Biochemist: The target is a DUF7768 domain-containing protein from Bacillota.

Target sequence: MKLVYVCSPYKGDVEYNTSKAQGYCRFVCNQGDLPFAPHLHNTQFLDDSVKEEREDGKFLGLQMLSRSDELWAFGGKISEGMMTEIDAAKGLGIPIMFYSDRCERRGE

Starting minibinder: QKINLDKKFKMPKRRIVKVKGIEIDINAIPLRVEDFINFLVRLEPVKPSDKVRVTIAKRIPLEKFKDTEDVRRKVEEVIEEALKEI

Computed backbone of the complex, before any changes:
Amino acid sequence: MKLVYVCSPYKGDVEYNTSKAQGYCRFVCNQGDLPFAPHLHNTQFLDDSVKEEREDGKFLGLQMLSRSDELWAFGGKISEGMMTEIDAAKGLGIPIMFYSDRCERRGE
Amino acid sequence: QKINLDKKFKMPKRRIVKVKGIEIDINAIPLRVEDFINFLVRLEPVKPSDKVRVTIAKRIPLEKFKDTEDVRRKVEEVIEEALKEI
């Protein structure tokens, strides 16, 4: 069982993106792995609209990423926040898997 | 004068050192996030069977750094801190 960091959009349509992230986590579970989605977790107790709390949430997410086995990036379009997480995974030598917004494996 | 961590600050390719008889992959990256630089270090054994892993994540306000070389020096400090935990 791997610890999988779920990387997906948050900003913009927050309700829609949150619903999609829940589905991505369910997909990870169905693959037999343990998902962690930072914006499903952190927003339960941090307000992303408050700068300091947004900075705290990003730090906590990167802390969890550094302990993760893989990063799975979902959706076709890579947001700025997702790019930061992908860059972190590259710098840490953490394998990156790309999936469509329908959980279909992609090559890049 | 500003700090640019995108292209010219990418860490060298994979660094391997030997600590207490174990070959260790050193992975580290500084990332600007808002008004902080986040320093991430992940040490892993070259052979997975050795079962040694050290992670460090720190953040420091961007204003504490004069230039990109200051950030580079801090990365090396955090790497050394991590290596001592092995």
């Amino acid at each position: 069982m791997k610890l999988v960091y779920v990387c997906s959009p948050y900003k913009g349509d927050v309700e829609y993106n949150t619903s999609k992230a829940q589905g991505y986590c369910r997909f990870v579970c169905n693959q037999g792995d343990l998902p962690f989605a930072p914006h499903l977790h952190n927003t339960q107790f941090l307000d992303d609209s408050v700068k300091e709390e947004r900075e705290d949430g990003k730090f906590l997410g990167l802390q969890m990423l550094s302990r993760s086995d893989e990063l799975w990036a979902f959706g076709g379009k890579i947001s700025e926040g997702m790019m930061t997480e992908i860059d972190a995974a590259k710098g840490l030598g953490i394998p990156i898997m790309f999936y469509s917004d329908r959980c279909e494996r992609r090559g890049e | 004068q500003k700090i640019n961590l995108d292209k010219k600050f990418k860490m060298p390719k994979r660094r391997i050192v030997k600590v207490k008889g174990i070959e260790i992959d050193i992975n580290a990256i500084p990332l600007r996030v808002e008004d902080f630089i986040n320093f991430l270090v992940r040490l892993e054994p070259v052979k997975p069977s050795d079962k040694v892993r050290v992670t460090i994540a720190k953040r420091i306000p961007l204003e504490k750094f004069k230039d990109t070389e200051d950030v580079r020096r801090k990365v090396e400090e955090v790497i050394e801190e991590a290596l001592k935990e092995i």

Structural biologist: All the structures and binding effects here are computed, not measured.

Biochemist: What does E to D at binder position 34 do in the first round?

Structural biologist: Predicted affinity holds about steady. The shorter loop residue keeps its salt bridge to target K58 but loses the one to R54, and binder D35 loses its bonds to target K51 and E55. The starting design remains the current lead.

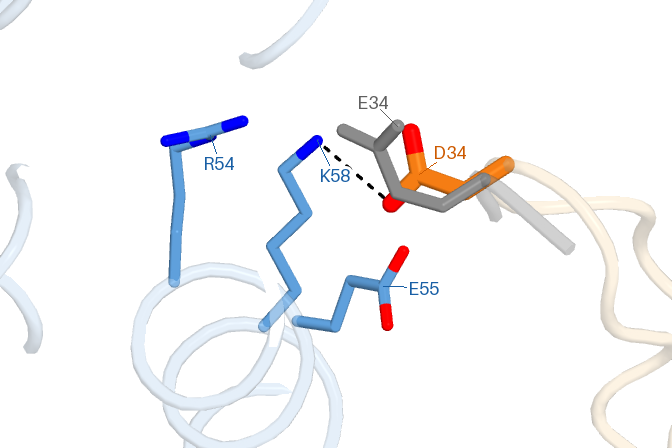
E to D at position 34, with the old side chain gray, the new one orange, and target R54, E55 and K58 blue. The close-ups each come from a single predicted structure, whose polar contacts are dashed; a bond that most other predictions lack is treated as absent in the text.

Biochemist: And L to I at position 83?

Structural biologist: There is little change in predicted affinity. Neither side chain makes steady target contact from this helix position.

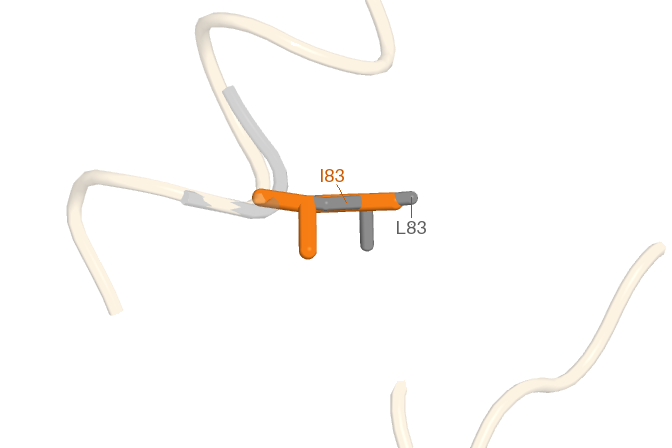
L to I at position 83, with no target residue nearby.

Biochemist: What about E to D at position 34, L to E at 40 and R to M at 59?

Structural biologist: Predicted affinity decreases sharply, and no reliable complex emerges. Binder L40 normally rests against target L62 and L92, while binder R59 pairs with target D56. Burying a charge and removing that salt bridge could both hurt.

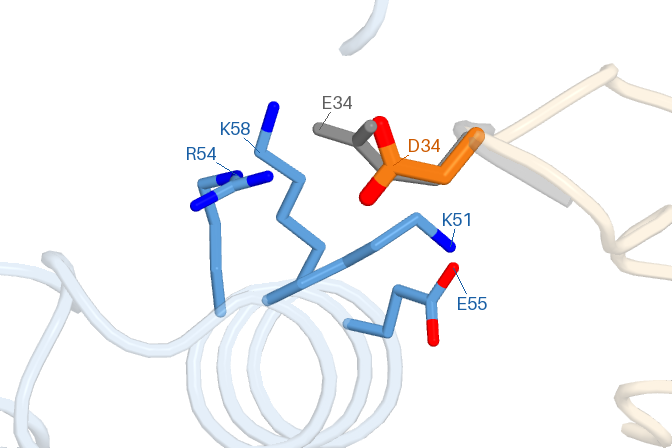
E to D at position 34, overlaid on the earlier pose beside target K51, R54, E55 and K58.

Biochemist: N to S at position 27, D to K at 35 and T to Q at 55?

Structural biologist: Predicted affinity decreases. Binder S27 gains a hydrogen bond to target L92's backbone, and binder Q55 reaches target R67. But position 35 trades a salt bridge with target K51 for a like-charge encounter. The binder shifts and loses salt bridges to target R54 and D69, perhaps outweighing the gains.

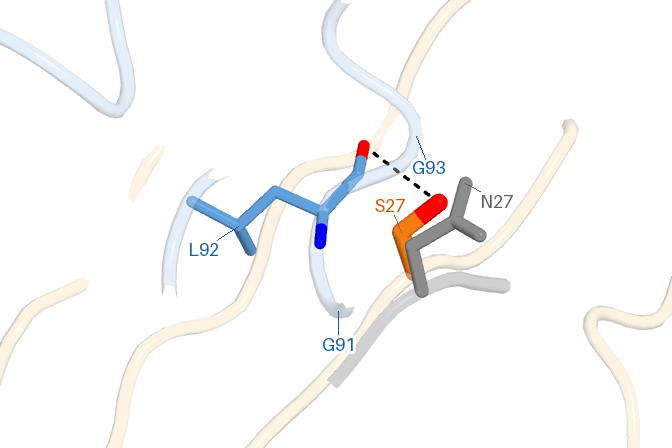
N to S at position 27, beside target G91, L92 and G93.

Biochemist: How about I to V at position 29, L to M at 31 and D to G at 35?

Structural biologist: This round decreases predicted affinity. Binder V29 adds contact with target L92, and binder M31 with target T84 and D87. However, glycine gives up the bonds to target K51 and E55 and may loosen the loop. No single swap can be blamed.

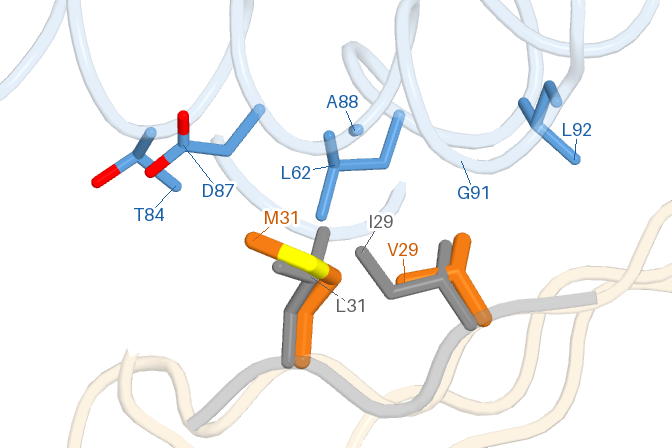
L to M at position 31 and I to V at 29, near target T84, D87, A88, G91 and L92.

Biochemist: L to M at position 40?

Structural biologist: Predicted affinity decreases. Methionine still touches target L62 and L92 and adds A88, so contacts alone don't explain it. Branched, less flexible leucine may fit this hydrophobic patch better.

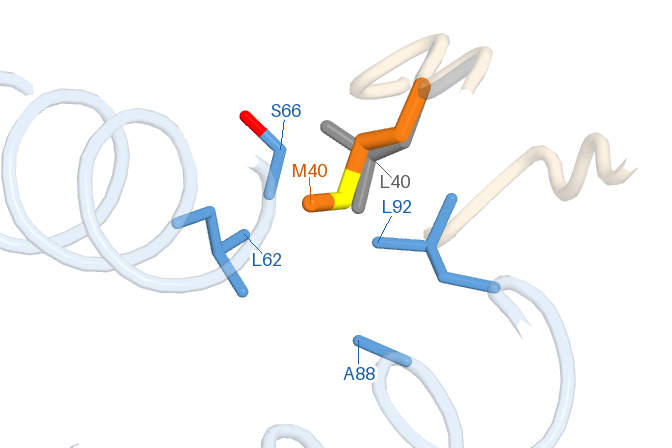
L to M at position 40, among target L62, S66, A88 and L92.

Biochemist: What happens with L to G at position 31, K to M at 58 and R to D at 59?

Structural biologist: There is a large decrease in predicted affinity, and the binder's placement becomes uncertain. Glycine removes the side chain that meets target A88, and aspartate would face the acidic target E55 and D56. Any of the three swaps may contribute.

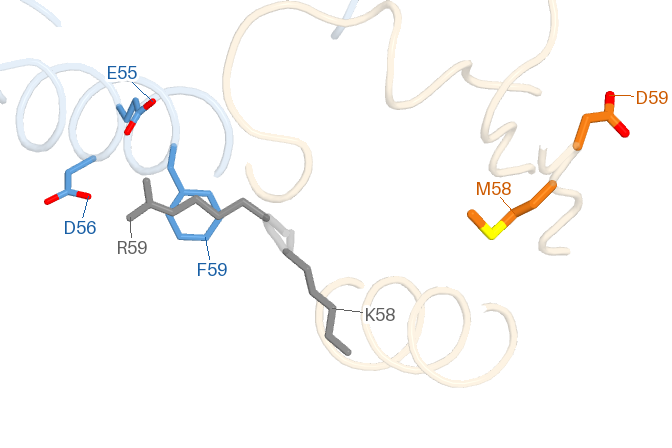
R to D at position 59 and K to M at 58, overlaid on the earlier pose near target E55, D56 and F59.

Biochemist: F to N at position 36, N to H at 38 and R to I at 59?

Structural biologist: Predicted affinity decreases steeply, with no dependable binding geometry. In the current lead, binder F36 lies against target E55, and binder N38 against target L62. Both contacts may suffer, and isoleucine cannot form a salt bridge with target D56.

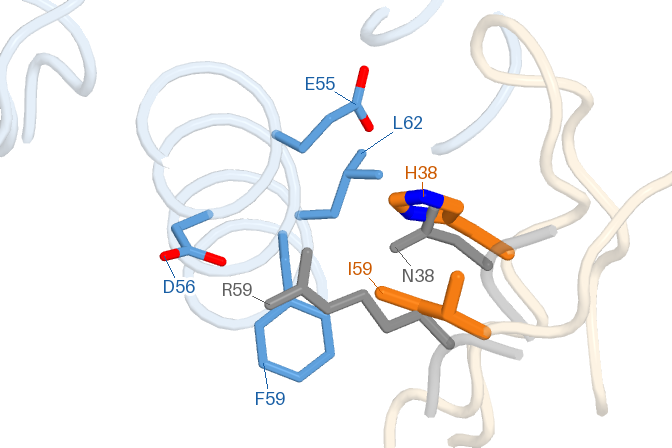
N to H at position 38 and R to I at 59, with target E55, D56, F59 and L62.

Biochemist: And R to K at position 59?

Structural biologist: Predicted affinity is essentially unchanged. Lysine loses the hydrogen bond to target E55's backbone but still pairs with target D56 and leans on F59. That suggests a long, positive side chain is what counts.

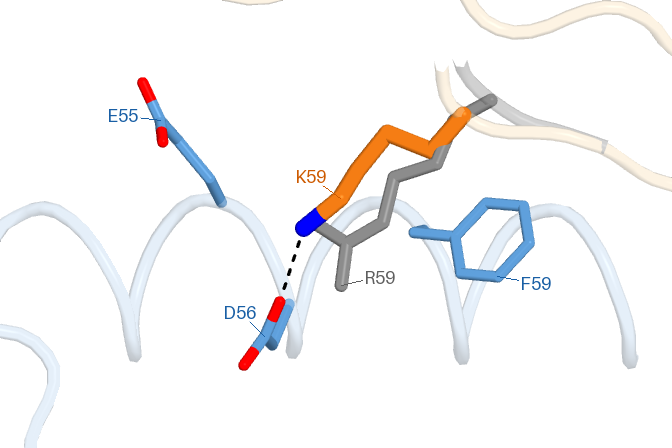
R to K at position 59, beside target E55, D56 and F59.

Biochemist: R to E at position 42?

Structural biologist: That one swap decreases predicted affinity greatly and leaves the docking unresolved. Arginine hydrogen-bonds to the backbone of target S66 and S68 while lying against L92 and I94. Glutamate is shorter and cannot donate those bonds, which probably explains the loss.

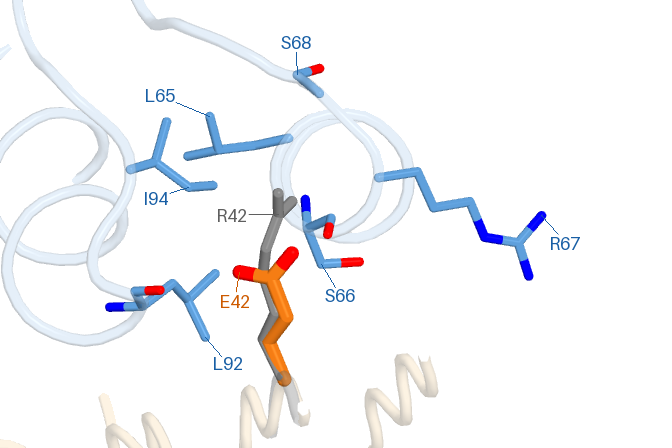
R to E at position 42, overlaid on the earlier pose near target S66, S68, L92 and I94.

Biochemist: What of I to Y at position 29, L to W at 40 and R to F at 42?

Structural biologist: Predicted affinity decreases heavily, without a trustworthy arrangement to inspect. The original residues cover target G91, L62, L92 and I94. Three aromatic rings may crowd that surface, and phenylalanine cannot supply arginine's hydrogen bonds.

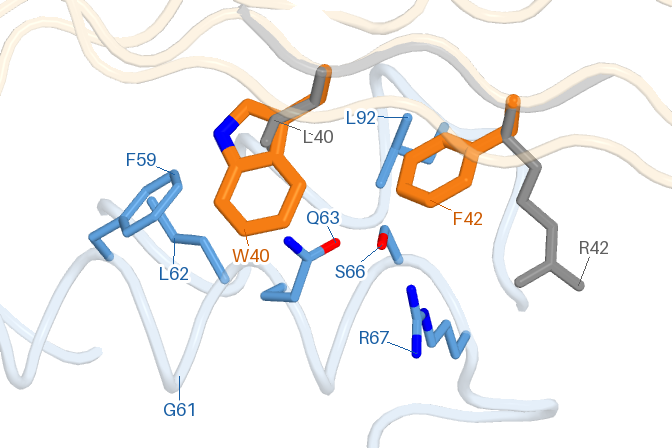
R to F at position 42 and L to W at 40, overlaid on the earlier pose near target L62, S66 and L92.

Biochemist: K to M at position 58, by itself?

Structural biologist: The decrease in predicted affinity is large, and the binder has no clear placement. Binder K58 only grazes target F59, so its contacts don't explain this. It does mean this swap could account for the earlier loss when it accompanies swaps at 31 and 59.

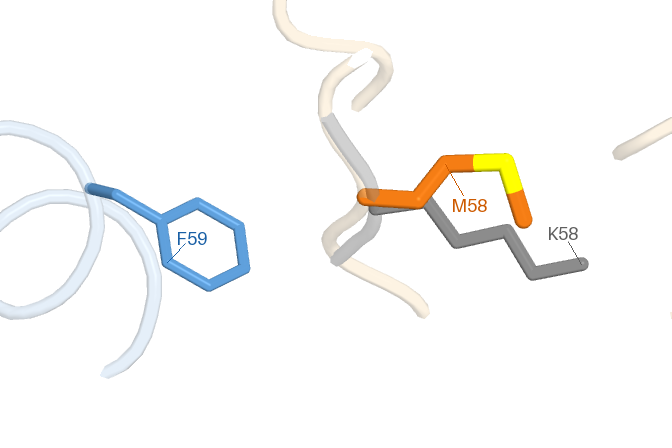
K to M at position 58, beside target F59.

Biochemist: F to Y at position 36, T to V at 55 and V to L at 75?

Structural biologist: Predicted affinity increases, and this becomes the current lead. Binder Y36 keeps the contact with target E55, binder V55 touches target R67 as well as S66, and position 75 still has no steady target contact. A backbone hydrogen bond also appears between binder A28 and target G91. Valine suits a strand and may pack better, but the swaps' contributions can't be separated.

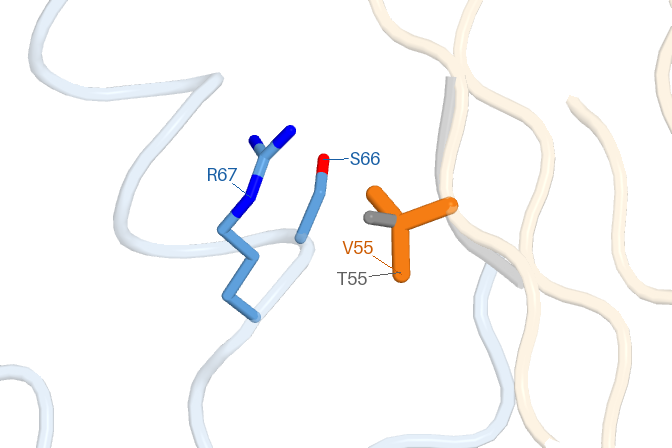
T to V at position 55, beside target S66 and R67.

Biochemist: What does E to D at position 34 do on this background?

Structural biologist: It increases predicted affinity and joins the current lead. Aspartate keeps the salt bridge to target K58 and adds packing there, while losing the bridge to R54. Binder D35 loses its bridge to target K51 but also its like-charge contact with E55, and binder Y36 leaves target E55. Less repulsion may help. Since this swap is neutral in the first round, its value appears to depend on context.

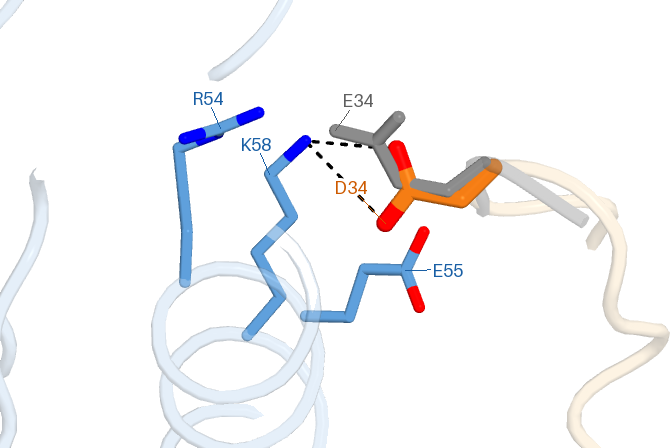
E to D at position 34, with target R54, E55 and K58.

Biochemist: I to T at position 16, L to K at 62 and D to E at 70?

Structural biologist: Predicted affinity decreases sharply, and the binder sits differently. None of these positions has steady target contact before or after. Replacing two hydrophobic residues with polar ones might disturb the binder's own fold.

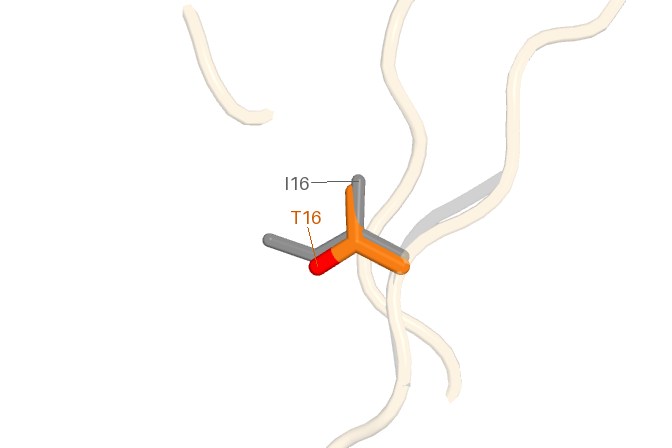
I to T at position 16, with the old binder overlaid on the new pose and no target residue nearby.

Biochemist: N to E at position 4?

Structural biologist: Predicted affinity stays about level, so the swap isn't kept. Neither residue engages the target steadily from this loop.

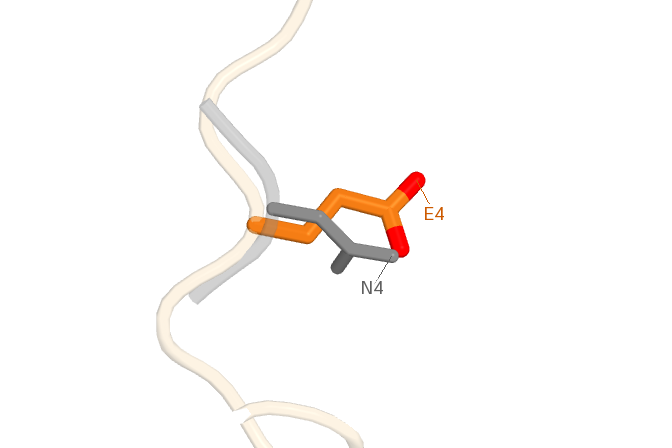
N to E at position 4, with no target residue nearby.

Biochemist: N to Q at position 38, V to L at 55 and A to L at 57?

Structural biologist: Together they decrease predicted affinity greatly. Position 38 moves from target L62 to F59, and position 55 loses target S66. Binder L57 spreads across target L62, Q63 and S66 but lacks alanine's backbone hydrogen bond to Q63, and binder L40 loses target L62. The larger side chains may prop the sheet away from the target helix.

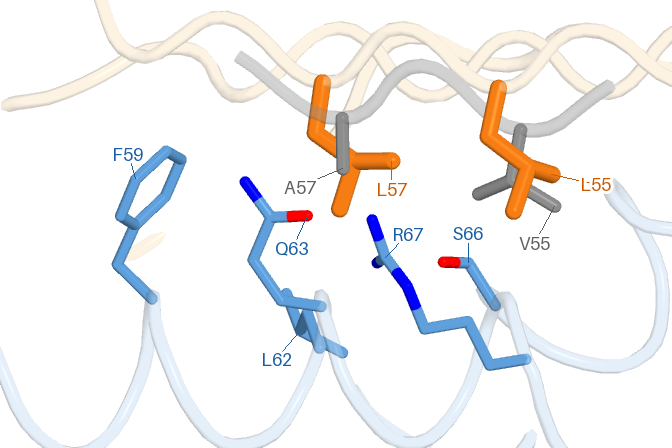
A to L at position 57 and V to L at 55, with target F59, L62, Q63, S66 and R67.

Biochemist: I to L at position 3, S to E at 49 and D to S at 67?

Structural biologist: A large decrease in predicted affinity follows, with a different binding arrangement. These loop positions make no steady target contact in either design, so the contacts offer no explanation.

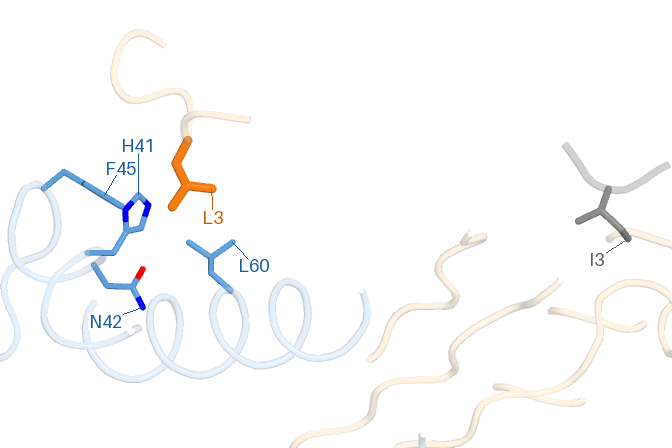
I to L at position 3, with the old binder overlaid on the new pose near target H41, N42, F45 and L60.

Biochemist: Which design comes out best overall?

Structural biologist: The one carrying E to D at position 34, F to Y at 36, T to V at 55 and V to L at 75. Its predicted affinity increases over the start, and its interface is modelled with confidence.

Final sequence: QKINLDKKFKMPKRRIVKVKGIEIDINAIPLRVDDYINFLVRLEPVKPSDKVRVVIAKRIPLEKFKDTEDVRRKLEEVIEEALKEI

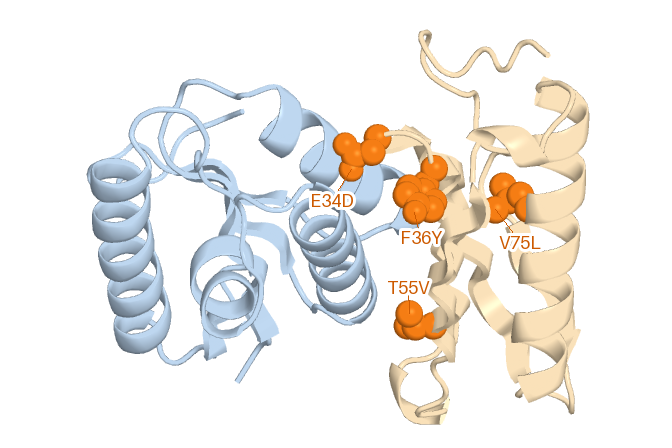
The final complex, with the target pale blue, the binder pale orange and side chains that differ from the start as orange spheres.

Biochemist: So what does this target want from a binder?

Structural biologist: The predictions favor strands lying closely across its helices. At the center, they favor leucine at binder position 40 against target L62, A88 and L92, and arginine at 42 bonding to the backbone of target S66 and S68. Compact residues suit binder positions 38, 55 and 57, here asparagine, valine and alanine. Around the edge, the favored design pairs charges: binder D34 with target K58, binder R53 with target D69, and binder R59 with target D56, where lysine also serves in the starting design.

The predictions disfavor glutamate at binder position 42, methionine at 40 or 58, and combinations that add bulk at the center or remove the positive charge at 59. Even swaps away from the interface can decrease predicted affinity greatly.